# A nanobody against V-type ATP synthase subunit F

This site on V-type ATP synthase subunit F from Thermoprotei mixes hydrophobic side chains with charged residues and loop backbone. A binder has to cover the greasy parts without stranding the polar groups.

Target sequence: MLQIVIIGEKETVTTFATLGVRGVIVNSADEMYKELLENAKKEDIGLILLSEAFSRKIRDKINNFRLKNPIPIILEVPSRLTKEKVYFDYKDIIKKSMGVKI

Starting nanobody: QVQLQESGGGLVQAGGSLRLSCAGSGRTSDAALTAWFRQAPGKEREFVSSIFWKFGIEVYRDSVKGRFTIARDNAANAVYLQMNSLKPEDTAVYYCAAATSKNKYAYWGQGTQVTVSS

Modelled complex:
Amino acid sequence: MLQIVIIGEKETVTTFATLGVRGVIVNSADEMYKELLENAKKEDIGLILLSEAFSRKIRDKINNFRLKNPIPIILEVPSRLTKEKVYFDYKDIIKKSMGVKI
Amino acid sequence: QVQLQESGGGLVQAGGSLRLSCAGSGRTSDAALTAWFRQAPGKEREFVSSIFWKFGIEVYRDSVKGRFTIARDNAANAVYLQMNSLKPEDTAVYYCAAATSKNKYAYWGQGTQVTVSS
């Protein structure tokens, strides 16, 4: 089963938790990148969501990661989304990703 | 044995469009992910876009988001990169690659030249 993780500020992580997504709360872009690398080592994680509040500051690092690492898939998500917006925009991606093995 | 072949490159004026194709030879798509990379002379290869076959999850480098679209065609066993609003800085050899595991891109095409004139 493919696992999914959201890395971001408390508000974004808490909002995605309403869809059952595990979260890592970080307070800086440097912390986000550290957590990206640590979670990418885990065999069962296939999708990592990053809040744009921090990821916008480290896009060069994220793109270098993508060059070398096909999986996990790294998606940036907007910060400060409402619970309704997260539900309508991300529910299907999250369900598909969590329900299918690679 | 998986083989990938790019096509659709060429010379185009700034603001123009090109559609690159990445076709798999002799194989159904068992690859988890297909990606496009590019490399300009004297520069390091860089990630452009990827698509996760099973879910259709699309990823884009920030500098091409909104201008490039990656899509798959299961009937043709192909992945396309539609490149719109091309800029001179998009000039590069474009490569497609496929991964069946998390550790590396195991299969690569030979590349197709894209040249965007001002």

All structures and binding outcomes here are computed, not measured. Numbering is sequential along each chain rather than by antibody convention. Replacements are always in the binder, and each candidate is compared with its parent, the best design so far.

## K to Y at position 102

Once Y102 is introduced, the nanobody becomes a far weaker predicted binder. In CDR3, K102 hydrogen-bonds to the backbone of target A40 and K42 and rests against I71. The candidate cannot be placed reliably, so the tyrosine's contacts are unknown.

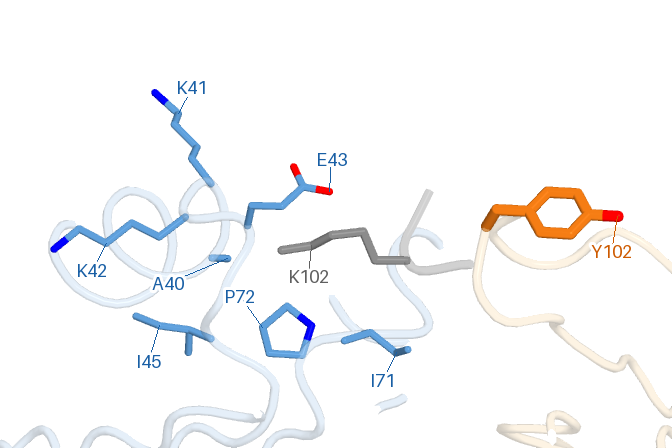
K to Y at position 102 on the parent's pose, near target A40, K42 and I71 (old side chain gray, new orange, target blue). Each close-up shows one of several predicted models, with close polar atoms joined by dashes; the discussion ignores those that don't recur across predictions.

## L to V at position 33, K to R at position 102

Under these replacements, predicted affinity moves upward, and both carry forward. In CDR1, V33 keeps leucine's contacts with target P70 and I73 and adds I71. R102 extends lysine's backbone hydrogen bonds to target E43 and I45. Its guanidinium plausibly reaches more carbonyls than an amine can, though neither replacement is tested alone.

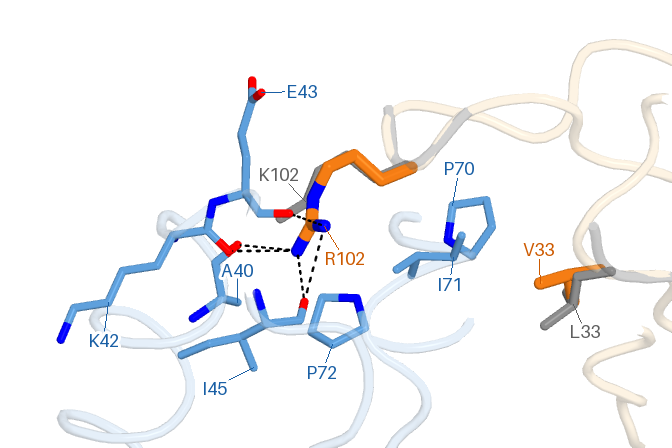
L to V at position 33 and K to R at position 102, with target A40, K42, E43, I45, P70 and I71.

## S to V at position 101, R to I at position 102

The takeaway for this pair is that predicted binding deteriorates sharply. S101 only grazes target P70, whereas V101 lies against I71. However, the binder's new isoleucine has no side-chain donor to replace arginine's hydrogen bonds, and binder I57 leaves target L47 and L75.

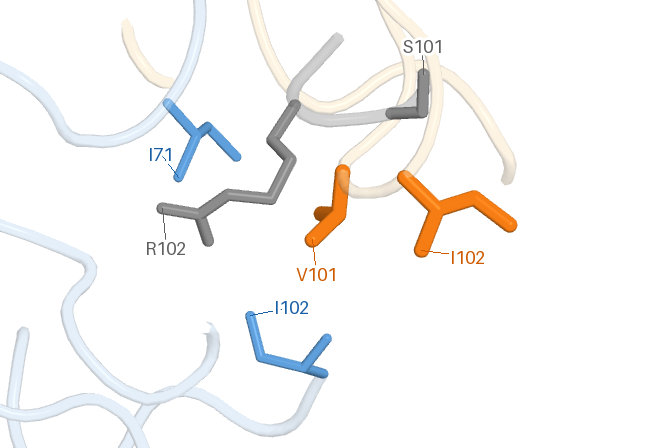
S to V at position 101 and R to I at position 102, parent overlaid on the new pose, with target I71 and I102.

## I to V at position 57, Y to S at position 105

The call for this pair is that predicted binding is far down. In CDR2, V57 keeps target I93 but loses L47 and L75, while S105 gives up tyrosine's contact with target P70. The pose shifts, perhaps because both replacements remove nonpolar surface.

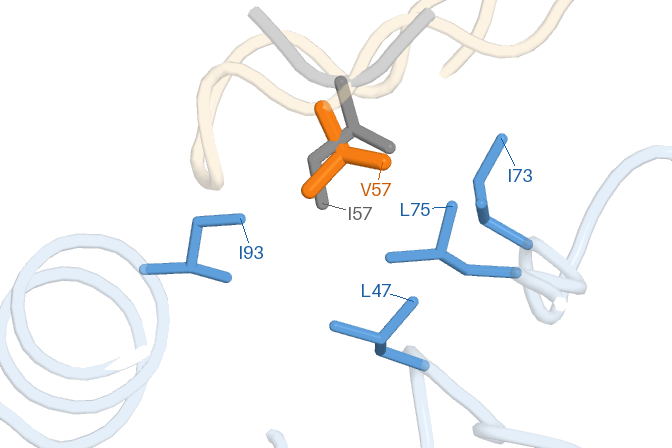
I to V at position 57, with target L47, I73, L75 and I93.

## F to L at position 55

The sequence containing L55 is predicted to bind more tightly and becomes the parent. Leucine keeps phenylalanine's contacts with target K96 and S97 and trades L2 for V100. Binder D62 also gains a salt bridge to target R59. A smaller, aliphatic side chain may settle more easily against this helix.

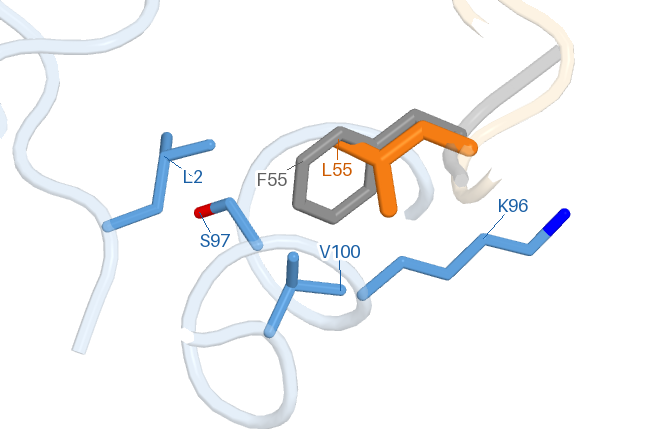
F to L at position 55, with target L2, K96, S97 and V100.

## L to F at position 55, Y to M at position 105

Computed against the parent, this pair is strongly negative for binding. F55 reaches target L2 and V100 but leaves K96 and S97. M105 still meets target P70, so its share of the loss is unclear.

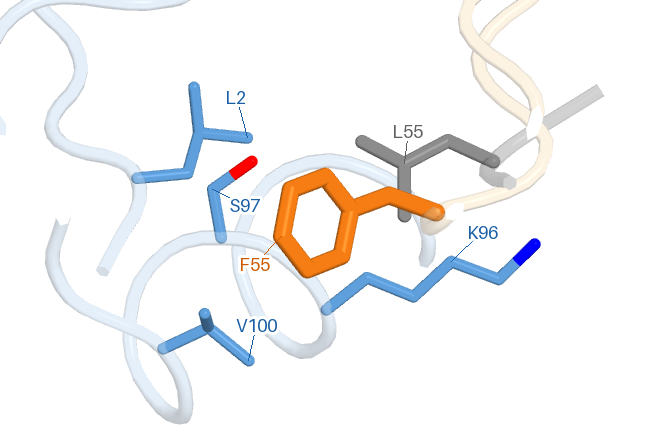
L to F at position 55, with target L2, K96, S97 and V100.

## R to S at position 102, Y to R at position 105

Once these replacements are introduced, the nanobody becomes a much weaker predicted binder. Serine appears too short to reach the backbone that arginine bonds to, R105 loses target P70, and the binder moves on the target.

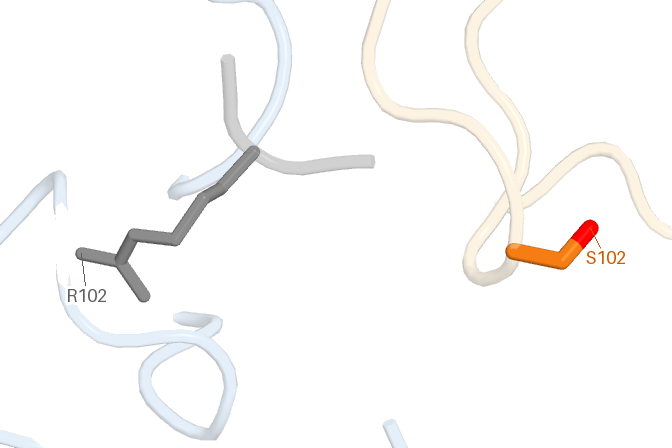
R to S at position 102, parent overlaid on the new pose.

## F to S at position 52

Under this replacement, predicted affinity hardly moves, and the parent stays. F52 covers target L2, I73 and I102, while serine only brushes I73. Binder I57 picks up target I73 and I93, which may compensate for the missing ring.

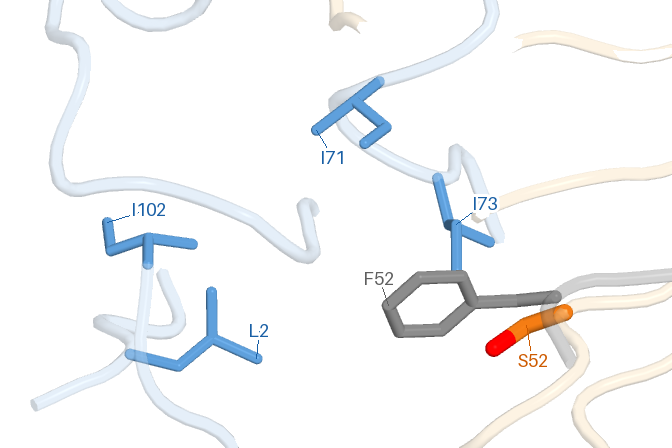
F to S at position 52, with target L2, I71, I73 and I102.

## K to A at position 54, I to V at position 57

The takeaway here is that predicted binding improves, and both replacements carry forward. A54 touches target V100 as lysine does. V57 keeps target L47 and exchanges L75 for I93, while binder L55 gains target L2 and L47 but leaves V100. Shorter side chains may let CDR2 repack. V57 also appears in the earlier loss alongside S105, which casts suspicion on that serine.

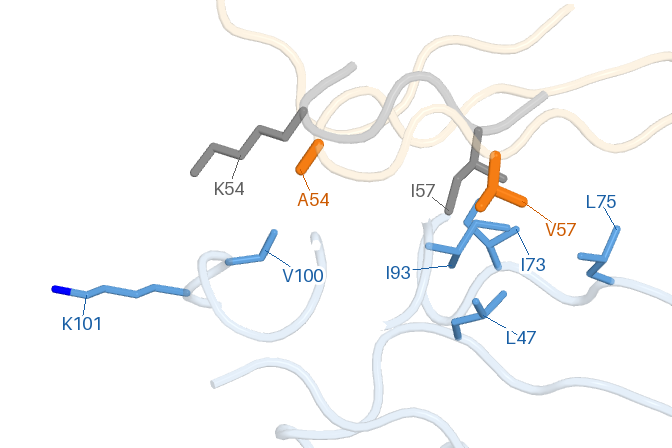
K to A at position 54 and I to V at position 57, with target L47, L75, I93 and V100.

## L to Y at position 55, R to F at position 102

The call here is that predicted binding is steeply down. Y55 retains target K96 and S97 but loses L2 and L47. F102 lies against target L2, E43 and I71 without arginine's hydrogen bonds, suggesting that packing alone is insufficient there.

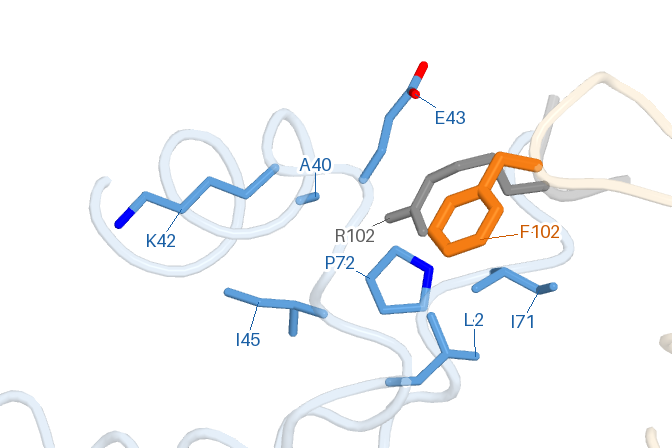
R to F at position 102, with target L2, A40, K42, E43, I45 and I71.

## E to Y at position 58, Y to R at position 105

The sequence containing this pair is predicted to bind far more loosely. Either residue at position 58 merely skims target L75. The clearer change is at target P70, which loses contact with binder positions 105 and 33.

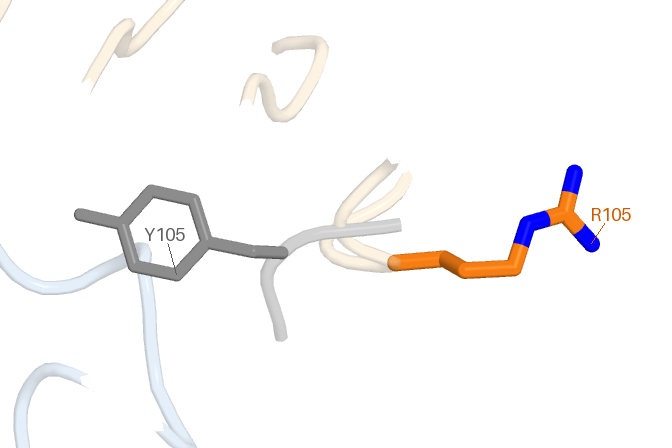
Y to R at position 105, parent overlaid on the new pose.

## Y to H at position 105

Computed against the parent, H105 is negative for binding. Histidine does not maintain tyrosine's contact with target P70. Aromatic faces often stack well on proline, and this smaller, more polar ring seems a poorer match.

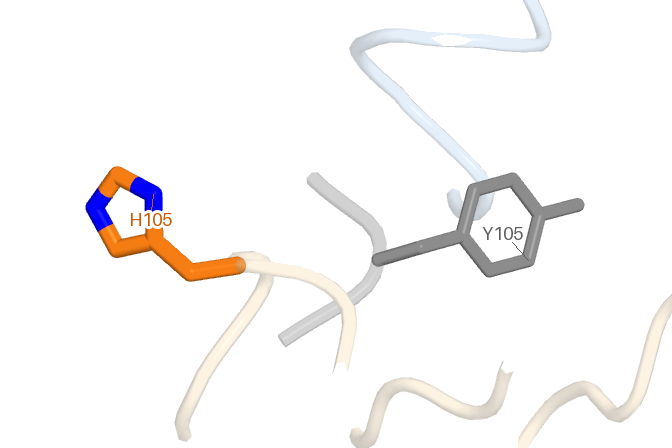
Y to H at position 105, parent overlaid on the new pose.

## S to T at position 101, Y to R at position 105

Once this pair is introduced, the nanobody becomes a weaker predicted binder. T101 meets target I71, where serine only grazes P70. R105 again finds no lasting partner in place of target P70, and the pose changes.

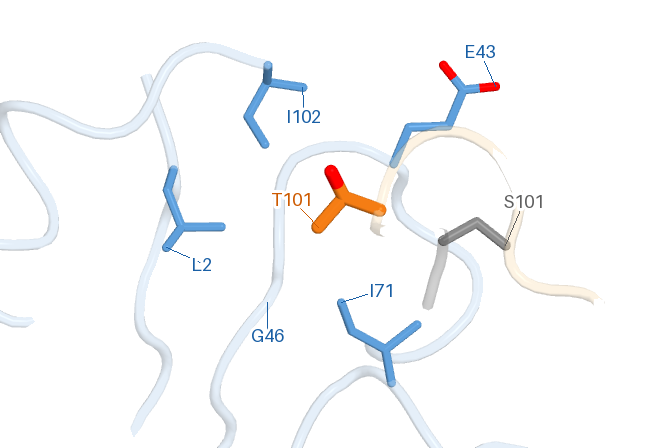
S to T at position 101, parent overlaid on the new pose, with target E43, G46 and I71.

## R to M at position 102, Y to L at position 105

Under these replacements, predicted affinity moves far downward. M102 loses the backbone hydrogen bonds and scarcely reaches target I102, while L105 loses target P70. The binder shifts, suggesting that hydrophobicity alone does not anchor CDR3.

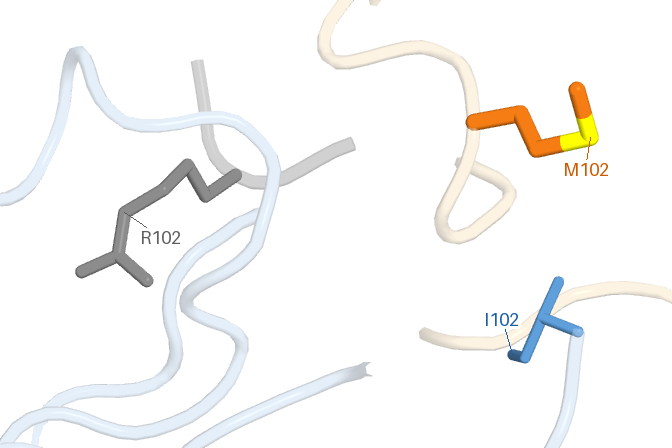
R to M at position 102, parent overlaid on the new pose, with target I102.

## V to M at position 59, R to E at position 102

The takeaway for these two is that predicted binding deteriorates greatly. M59 keeps target I73 but trades R66 and L75 for I74. E102 makes no stable contact, as expected of a carboxylate that cannot donate hydrogen bonds to backbone carbonyls.

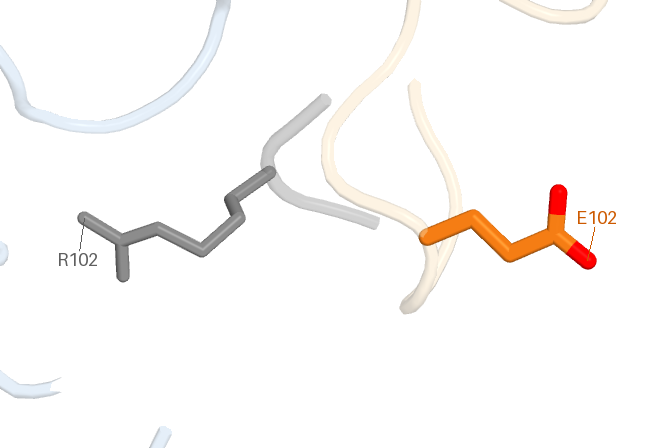
R to E at position 102, parent overlaid on the new pose.

## A to D at position 99, Y to R at position 105

The call for these two is that predicted binding is far down. D99 touches target P70 as alanine does, but puts a charge against a nonpolar ring, probably at a cost. R105 loses its contact with that same proline.

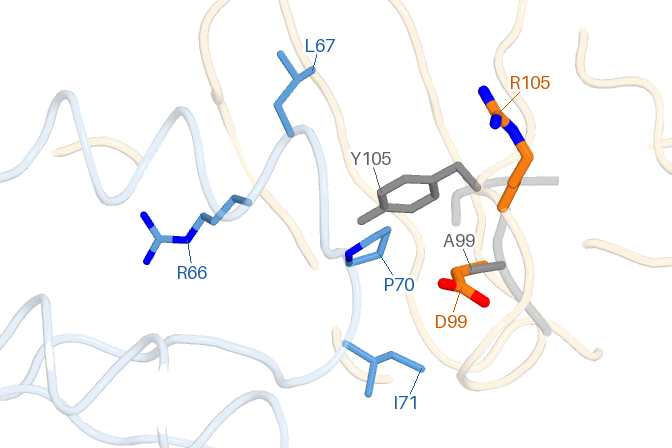
A to D at position 99 and Y to R at position 105, with target R66, L67, P70 and I71.

## F to G at position 52, V to R at position 59

The sequence containing these replacements is predicted to bind much more loosely. In the parent, F52 covers target L2, I71 and I73, and V59 meets target R66, I73 and L75. No dependable pose emerges for the candidate, so repulsion between the new arginine and target R66 is only a guess.

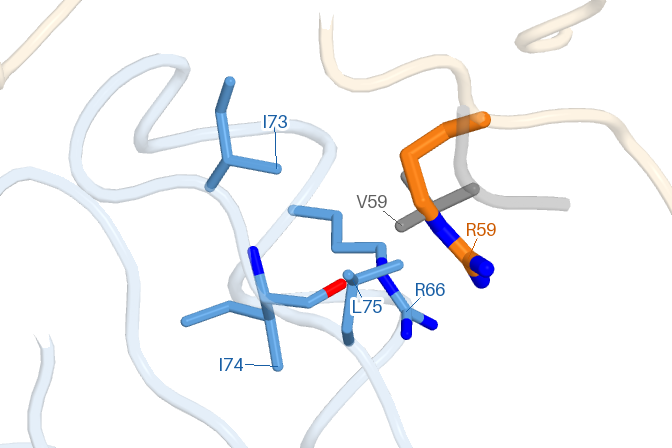
V to R at position 59, with target R66, I73, I74 and L75.

## L to F at position 55, V to Y at position 59

Computed against the parent, this pair is strongly negative for binding. F55 exchanges target K96 for G46. Y59 gains a hydrogen bond to target R66 but loses I73, and binder D62 leaves target R59. The rings may be too bulky here.

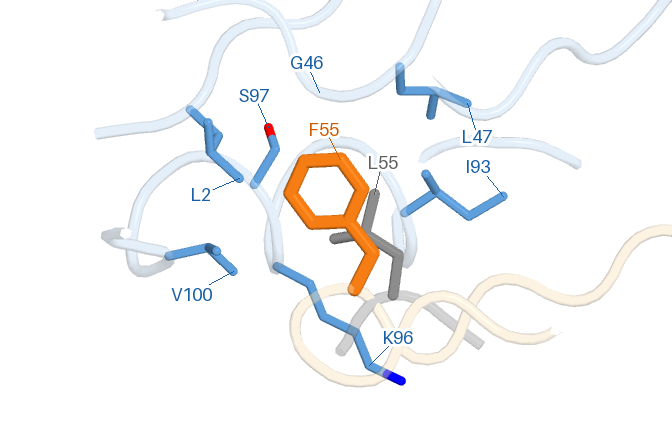
L to F at position 55, with target L2, G46, L47, K96 and S97.

## The resulting design

The best design carries V33, A54, L55, V57 and R102. It is predicted to bind far better than the starting nanobody, with a confidently modelled interface.

Final sequence: QVQLQESGGGLVQAGGSLRLSCAGSGRTSDAAVTAWFRQAPGKEREFVSSIFWALGVEVYRDSVKGRFTIARDNAANAVYLQMNSLKPEDTAVYYCAAATSRNKYAYWGQGTQVTVSS

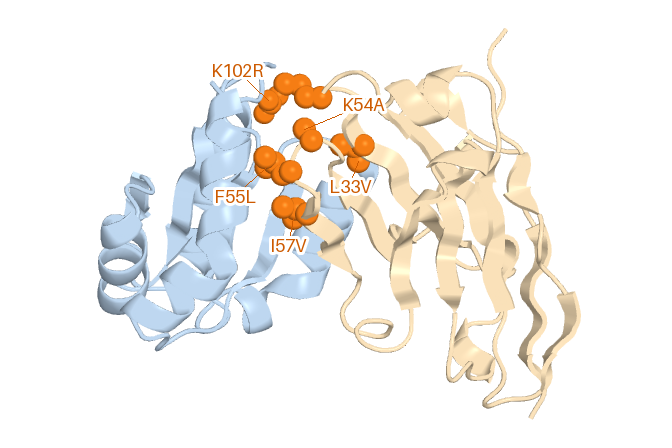
The final complex, target pale blue and binder pale orange, with side chains that differ from the start as orange spheres.

## What this target wants

The predictions favor a CDR3 anchored by R102, which donates hydrogen bonds to the backbone of target A40, K42, E43 and I45, and by Y105 against target P70. Every candidate with an uncharged or acidic residue at position 102, or without tyrosine at 105, fares worse, although most carry a second replacement.

Elsewhere they favor modest aliphatic side chains. Binder V33 and V59 flank target I73, A99 meets target P70, and A54, L55 and V57 cover the patch around target L47, I93 and V100. Framework F37, F47 and D62 contact target L67, R66 and R59 but are never varied, while binder F52 tolerates serine.

The predictions argue against aromatic bulk at position 55. Less certainly, since the evidence comes only from paired replacements, they also discourage large residues at position 59 and an acid at position 99.